# Tuning a minibinder against a Synechococcus sugar fermentation stimulation protein homolog

The target is the sugar fermentation stimulation protein homolog from Synechococcus sp.: MECGDGPVPYRFSSPLHRGVLRSRYKRFLADVELENGQQIIAHCPNTGPMSGVCQVGAPVYLSHHPEPKRKLAYTWEMIQVDGVWVGINTSLPNRLVDWGLERGWFPQLAGFSRRQREVTCGKSKIDFLLTGDAGSAYLEVKNTTWAVGSRALFPDTVTTRGQKHLEDLIQIRQQGQRALLLYWINRADCTEFAPGEERDPRYARLFREALQAGVEMLPYRVEVSPTGIRPLGLAKIVV

The starting design is a 76-residue minibinder: QYDLPPYTREELLEKMRRAREEMRRRGASPRAILIVEFFIQLLEEGGEDYGQEFYRDMIEVLLESSPIFREEFLAR

Here is the predicted structure of the unmutated complex.
Amino acid sequence: MECGDGPVPYRFSSPLHRGVLRSRYKRFLADVELENGQQIIAHCPNTGPMSGVCQVGAPVYLSHHPEPKRKLAYTWEMIQVDGVWVGINTSLPNRLVDWGLERGWFPQLAGFSRRQREVTCGKSKIDFLLTGDAGSAYLEVKNTTWAVGSRALFPDTVTTRGQKHLEDLIQIRQQGQRALLLYWINRADCTEFAPGEERDPRYARLFREALQAGVEMLPYRVEVSPTGIRPLGLAKIVV
Amino acid sequence: QYDLPPYTREELLEKMRRAREEMRRRGASPRAILIVEFFIQLLEEGGEDYGQEFYRDMIEVLLESSPIFREEFLAR
């Protein structure tokens, strides 16, 4: 009998549908061939470059949402790259951080019994304000899919928004409050994390400044599978 | 390929809705209808962060997907 040694994994509410990626079209759309040969258009929720991930001919899984008001009933959830499932749905990380905070996914965030989403702070909105017996903490979440070898990298393009978030987190830390950035590494094959220096040198500089200021970086690994998502703990930060 | 001016969200919605009406009337492909319906929905539900690059990409998808959209959207 398998004991539940780790945190409870997230399970997709309905079985995902397997297909083959036939094209990704201008960040919004994926043409997918389902197992039954049906050609469908799926929503691609990842609007970034998807560096090293968007491989035509690769297996994918889609969620199916047949609600009448949905114009595209399929959402692209994951793609297999070199035998590893990589999560595509960029709307999931914040939801699963919220879900996982209640379920012990993040031991570093123990002691916070309450949270507020989308909190205005300085120049930007921060994803979470956490409060409880441990005091208060500001938490920002970044989706990460770009990898070189076993090293996950963020960002894979210039992100002025991400730069503003780092600046705000530094200021929060300077005011004496906890400030955290969780890099949701949407793939299981990365053991290291680094800022994406070559794609956004200013972000990489701000990342190092934030670390020095005491901003806590949580490069959090997850295993993505067709049945669900489970936490794997932290990657090693390489600066 | 296309020299598109900047649009406000509401200007783009109006032009896309107008083009959608012609696409429906003139029998554009089911694929093109689905795409324009989806983009209208995204714009209606859209976040504050859509910018001109996103709008340009949406327009270019539709210009490439439907000769009817192309004709109606580019008409003066």

The binder presents helices 2 and 3 to a patch made mostly of strands and loops. There the target offers nonpolar and aromatic surface through Y25, F28, L29, I41, H43 and L72. Its nearby charges are mainly positive, from K26, R27, K69, R70, K71 and R161, with D31 an acidic exception.

All structures and binding outcomes here are predictions from a modeled interface, not measurements. Each design is built on the best one so far, which I call the baseline.

## 1. M58I

Binder M58, in helix 3, rests against target F28, and the edit gives it a shorter, branched side chain. The variant's predicted grip is no tighter or looser than before, so the baseline stands. I58 still reaches F28, suggesting that either nonpolar residue serves here.

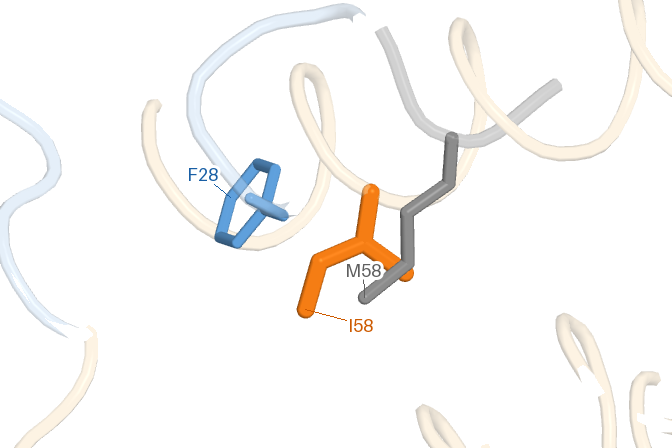
M58I beside target F28, with the old side chain in gray, the new one in orange and the target in blue. Throughout, dashed lines are the polar contacts of just the one model drawn; a bond that most other predictions lack is treated as absent in the text.

## 2. E53Y

Binder E53, in helix 3, forms a salt bridge with target R27. The bottom line on E53Y is that predicted binding is unaffected, and the edit is set aside. The tyrosine only grazes R27, while binder E64 picks up a salt bridge with target K26. The original bridge may be dispensable, or the new one may compensate.

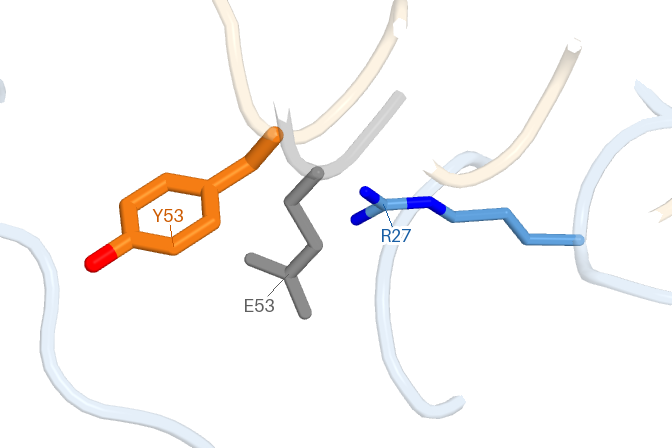
E53Y shown with target R27.

## 3. L34E

This edit puts a charge in helix 2, where binder L34 leans on target L72. The design is predicted to bind more weakly than the baseline, so leucine stays. E34 lies against target K71 and forms a salt bridge with it, and the binder adopts a different pose. Pairing with the lysine seems a poor substitute for the nonpolar fit against L72.

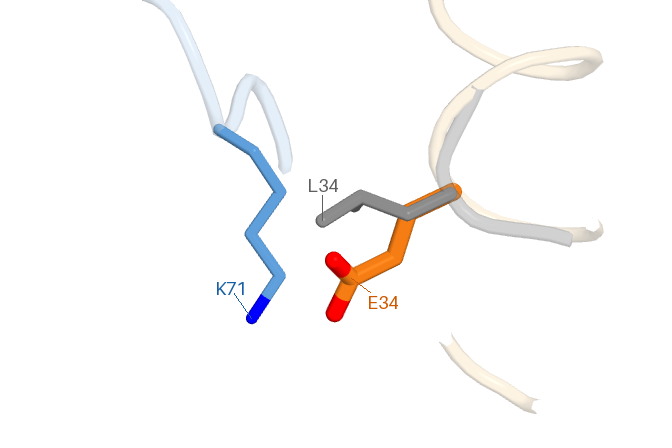
L34E near target K71, with the old binder superimposed on the new pose.

## 4. M58L

Leucine now replaces binder M58, the methionine against target F28. If you make M58L, predicted binding stays put, as does the baseline. L58 only brushes F28, so close contact from this position is probably not essential.

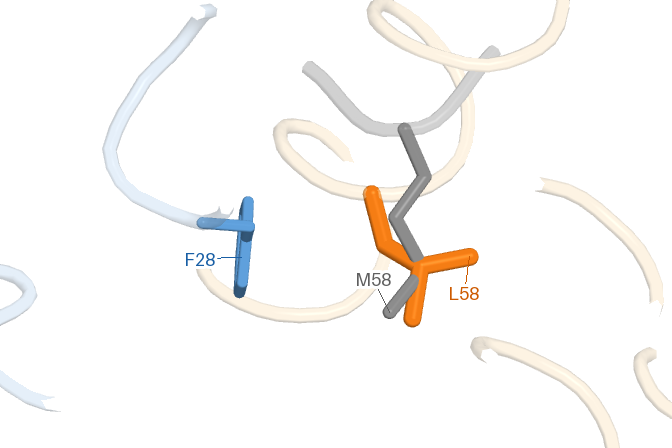
M58L next to target F28.

## 5. D57V

Binder D57, in helix 3, touches target K26 and forms a salt bridge with target R27. For the binder carrying D57V, the modeled association is disfavored relative to the baseline, and the edit is dropped. Valine contacts target K26 and F28 but cannot pair with R27, and binder Q41 loses its hydrogen bond to the backbone of target K71. Either loss could contribute in this background.

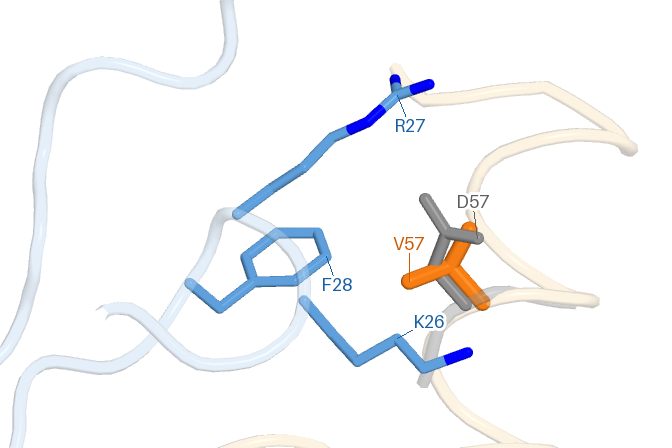
D57V among target K26, R27 and F28.

## 6. F54W

Binder F54, in helix 3, lies against target R27, F28 and T47. The F54W variant's computed grip is about as tight as before, and phenylalanine stays. The larger ring keeps only F28, which may be the partner that matters most, although salt bridges also rearrange elsewhere.

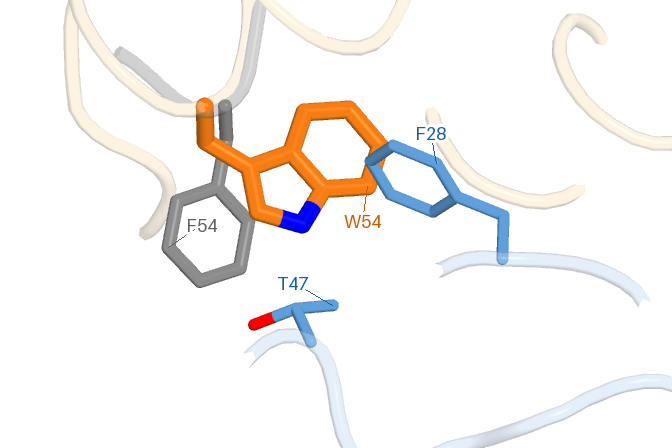
F54W with target F28 and T47, the old binder overlaid on the new pose.

## 7. E37W

Binder E37, in helix 2, runs alongside target K71, and the edit swaps its acid for a bulky ring. The net prediction for E37W is poorer binding, so it is not kept. W37 still touches K71, but the pose shifts, separating binder L34 from target L72 and binder F38 from target L29. Added bulk or lost charge may be unseating the helix.

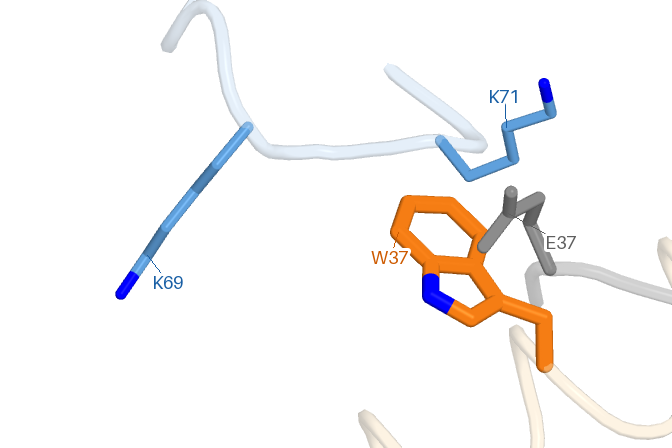
E37W beside target K69 and K71.

## 8. V61L and L62A

Both edits fall in helix 3, where binder V61 touches target Y25 and K26 and binder L62 makes no lasting contact with the target. On evaluation, this design is predicted to bind as strongly as the baseline, and neither edit is retained. L61 additionally reaches target L29, while binder E64 loses its hydrogen bond to target Y25. Such gains and losses may cancel.

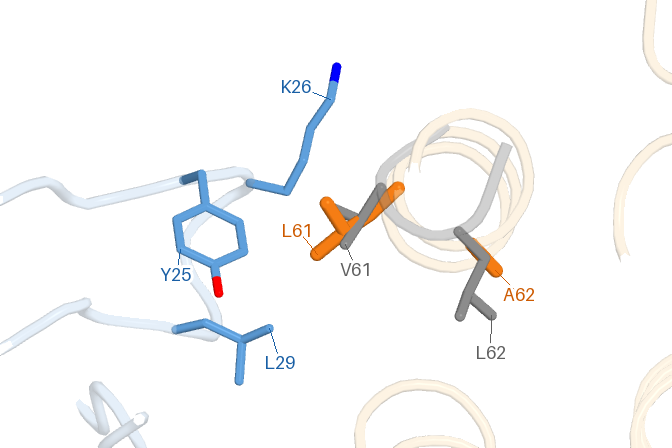
V61L and L62A with target Y25, K26 and L29.

## 9. R56E and M58I

This design reverses the charge of binder R56, which has no regular partner on the target, and puts isoleucine at binder M58, beside target F28. If you make both helix 3 edits, predicted binding goes down, so the baseline holds. The binder sits differently, with E56 bridging to target R161 and I58 still on F28. Since M58I alone is neutral on this baseline, I suspect R56E or its combination with isoleucine.

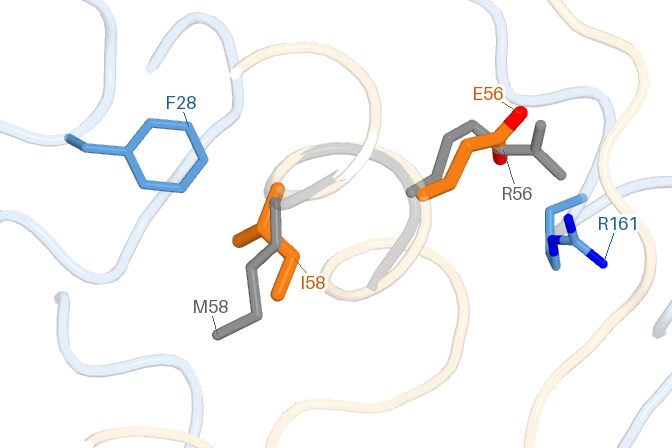
R56E and M58I with target F28 and R161, the old binder superimposed on the new pose.

## 10. D49T

Binder D49 sits in a loop and forms a salt bridge with target R161. With D49T, the predicted association is on par with the baseline, which remains in place. Threonine finds no consistent partner, so that bridge appears to contribute little.

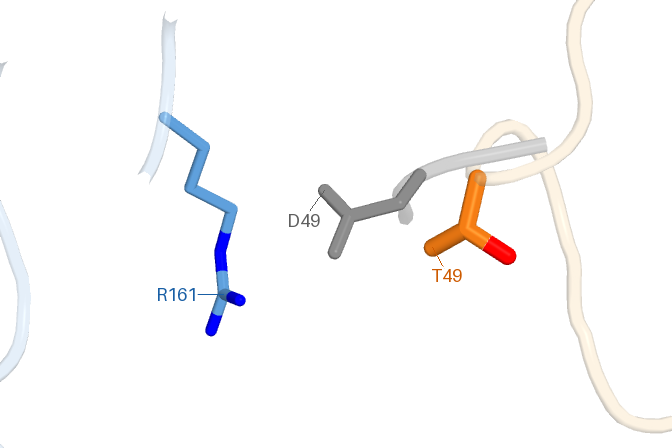
D49T shown with target R161.

## 11. L62A and I68E

Neither binder L62, in helix 3, nor I68, in helix 4, is in sustained contact with the target. With L62A and I68E, the predicted grip is slightly tighter than before, and this becomes the baseline.

The new side chains also stay off the target. Elsewhere, binder R31 gains a hydrogen bond to target Y25 as binder V61 and E64 let go of it, and binder L34 reaches target K71. The effect is presumably indirect, and neither edit can be credited alone.

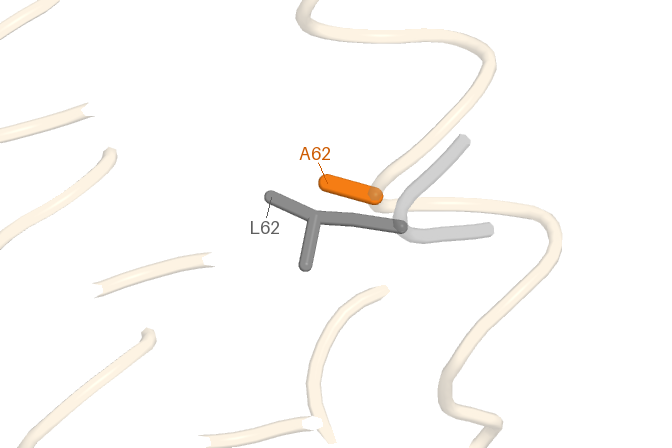
L62A, with no target residue near enough to draw.

## 12. R31Y and F38H

In helix 2, binder R31 forms a salt bridge with target D31, hydrogen-bonds to target Y25, and lies against that ring and target I41. Binder F38 nestles among target L29, H43 and L72. The bottom line on R31Y with F38H is far poorer predicted binding, and both are discarded.

No reliable placement of the binder emerges, so there are no new contacts to interpret. Tyrosine lacks arginine's charge and histidine is more polar than phenylalanine, so either or both could be responsible.

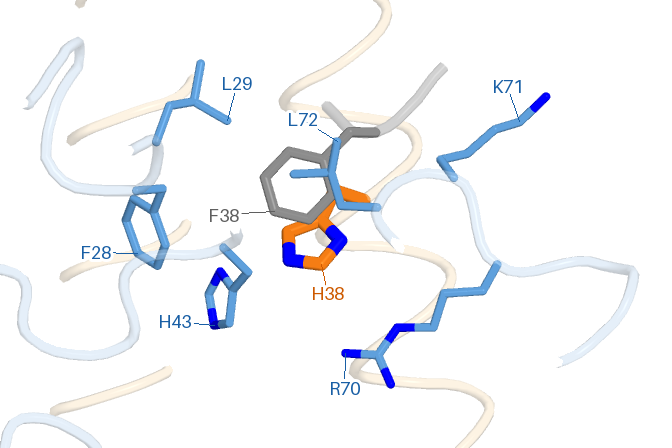
F38H with target F28, L29, H43, R70, K71 and L72.

## 13. E53D

In the current baseline, binder E53 only skims target R27, and the edit shortens it while keeping the charge. This design is expected to bind as strongly as the baseline, so glutamate stays. D53 is just as marginal against R27, which fits the tolerance this position shows for tyrosine.

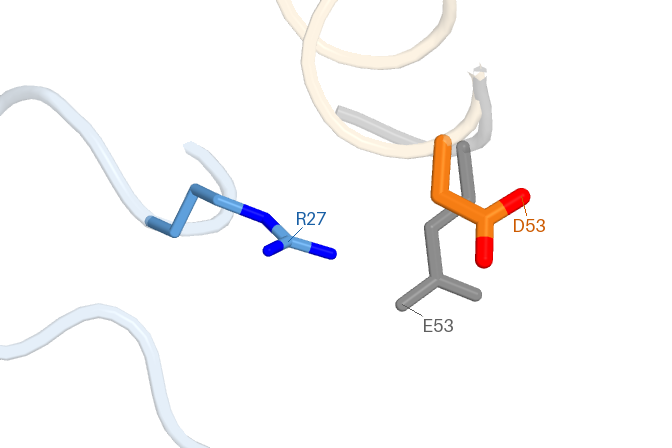
E53D next to target R27.

## 14. D57V

D57V is now made alongside A62 and E68, where binder D57 touches target K26 and F28 and bridges to target R27. If you make the edit here, predicted binding goes up, and it joins the baseline.

V57 keeps K26 and F28, binder F39 gains target L29, and binder E64 forms a salt bridge with target K26. Valine's own contacts match those in design 5, so they do not explain the reversal. This time binder Q41 loses no backbone hydrogen bond, which suggests that the surrounding interface accommodates valine better.

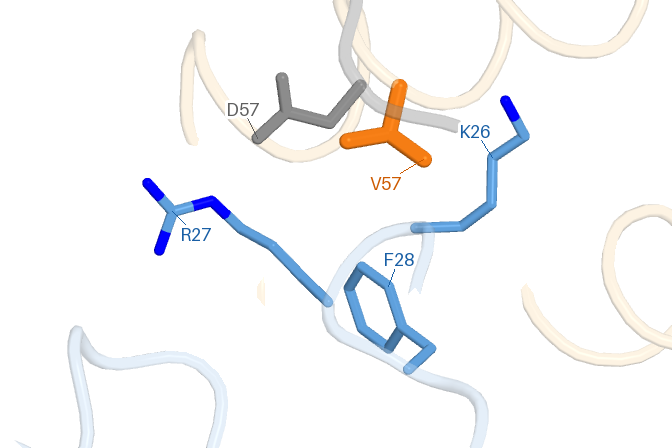
D57V beside target K26, R27 and F28.

## 15. Q52M

Binder Q52, in helix 3, has no persistent contact with the target. For the binder carrying Q52M, the computed association is on par with the baseline, and the edit is left behind. Methionine does not engage the target either, which probably explains the indifference.

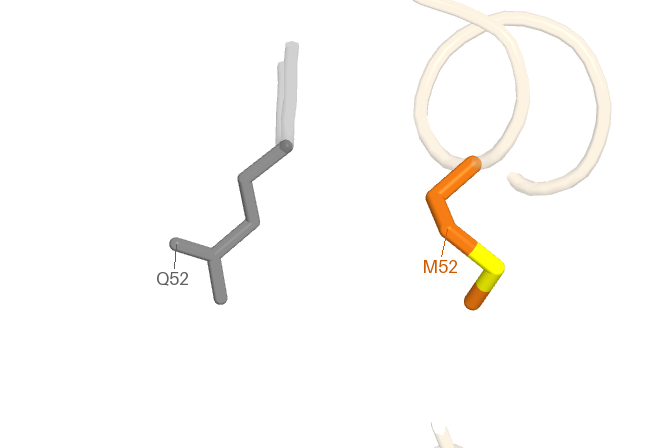
Q52M with the old binder overlaid on the new pose and no target residue close enough to show.

## 16. F38W

This edit enlarges the ring that binder F38 sets among target L29, H43 and L72. The variant's predicted grip is probably looser than before, so phenylalanine stays. W38 hydrogen-bonds to H43 and touches target H43, R70, K71 and L72, but it loses L29 and the pose shifts. The indole may be too large to sit where the phenyl ring does.

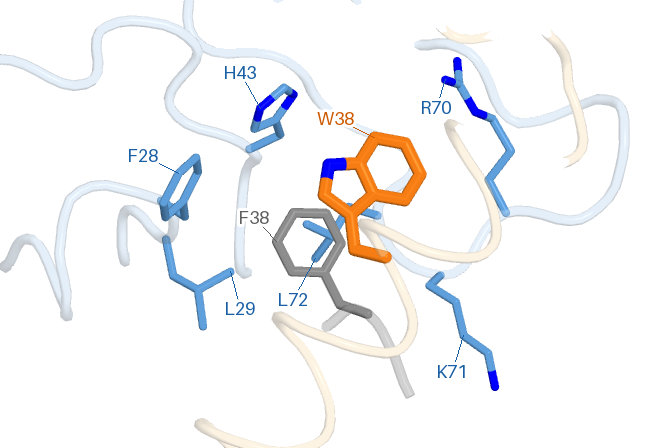
F38W among target F28, L29, H43, R70, K71 and L72.

## 17. M58I

With valine now next door, binder M58 no longer keeps contact with the target. The verdict on M58I here is improved predicted binding, and the edit is carried forward. I58 also stays clear of the target, but binder E37 gains a salt bridge with target K71. Isoleucine may adjust how the binder's helices sit together in this background, though the contacts do not establish why it helps here and is neutral in design 1.

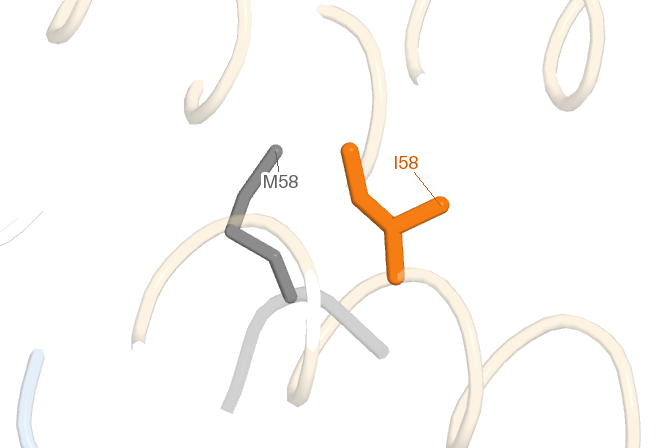
M58I, with no target residue within drawing range.

## 18. E37Y

Binder E37 now both lies along target K71 and pairs with its charge. Evaluated with E37Y, the binder is predicted to bind more weakly than the baseline, so glutamate stays. Y37 keeps the contact but cannot form the salt bridge, and binder E53 loses touch with target R27. Together with E37W, this suggests that an acid suits the lysine's surroundings better than a large ring does.

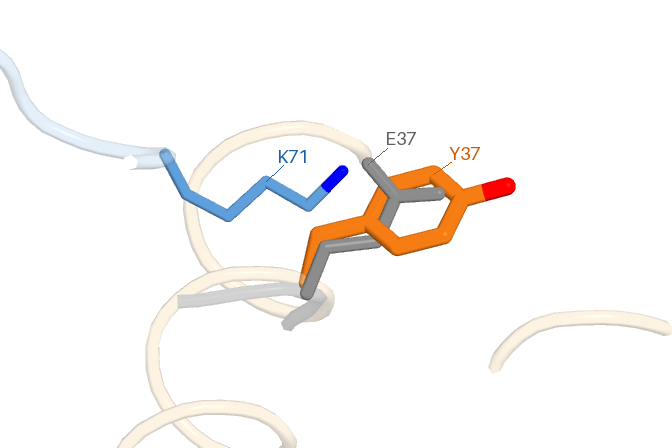
E37Y beside target K71.

## The resulting binder

The best overall is design 17, carrying D57V, M58I, L62A and I68E: QYDLPPYTREELLEKMRRAREEMRRRGASPRAILIVEFFIQLLEEGGEDYGQEFYRVIIEVALESSPEFREEFLAR

It is predicted to bind far better than the starting design, with moderate confidence in the modeled interface.

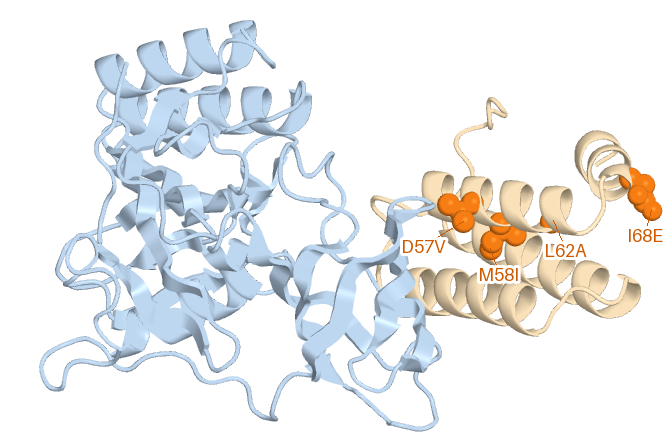
The whole final complex, with the target in pale blue, the binder in pale orange and side chains that differ from the start as orange spheres.

## What this target wants from a binder

On helix 2, the predictions favor keeping the original chemistry: nonpolar L34 against target K71 and L72, acidic E37 beside target K71, and a phenylalanine-sized ring at 38 among target L29, H43 and L72. Binder R31 pairs with target D31 and binder Q41 hydrogen-bonds to the backbone of target K69 and K71, though neither is tested alone.

Target F28 is covered by the binder's aromatic F39, Y50 and F54, with tryptophan tolerated at 54. Target K26 receives nonpolar contact from binder V57 and V61 and complementary charge from binder E60 and E64. Binder positions 49, 52 and 53 tolerate the substitutions tried.

The predictions disfavor an acid at binder position 34, large aromatics at 37, R31Y with F38H, R56E with M58I, and probably tryptophan at 38. A new salt bridge or hydrogen bond is no assurance of gain when the binder also moves out of its pose. Background matters too: the predictions favor V57 once A62 and E68 are present, and I58 once V57 has joined them, so an edit that is neutral or harmful in one design can be worth trying again after its neighbors change.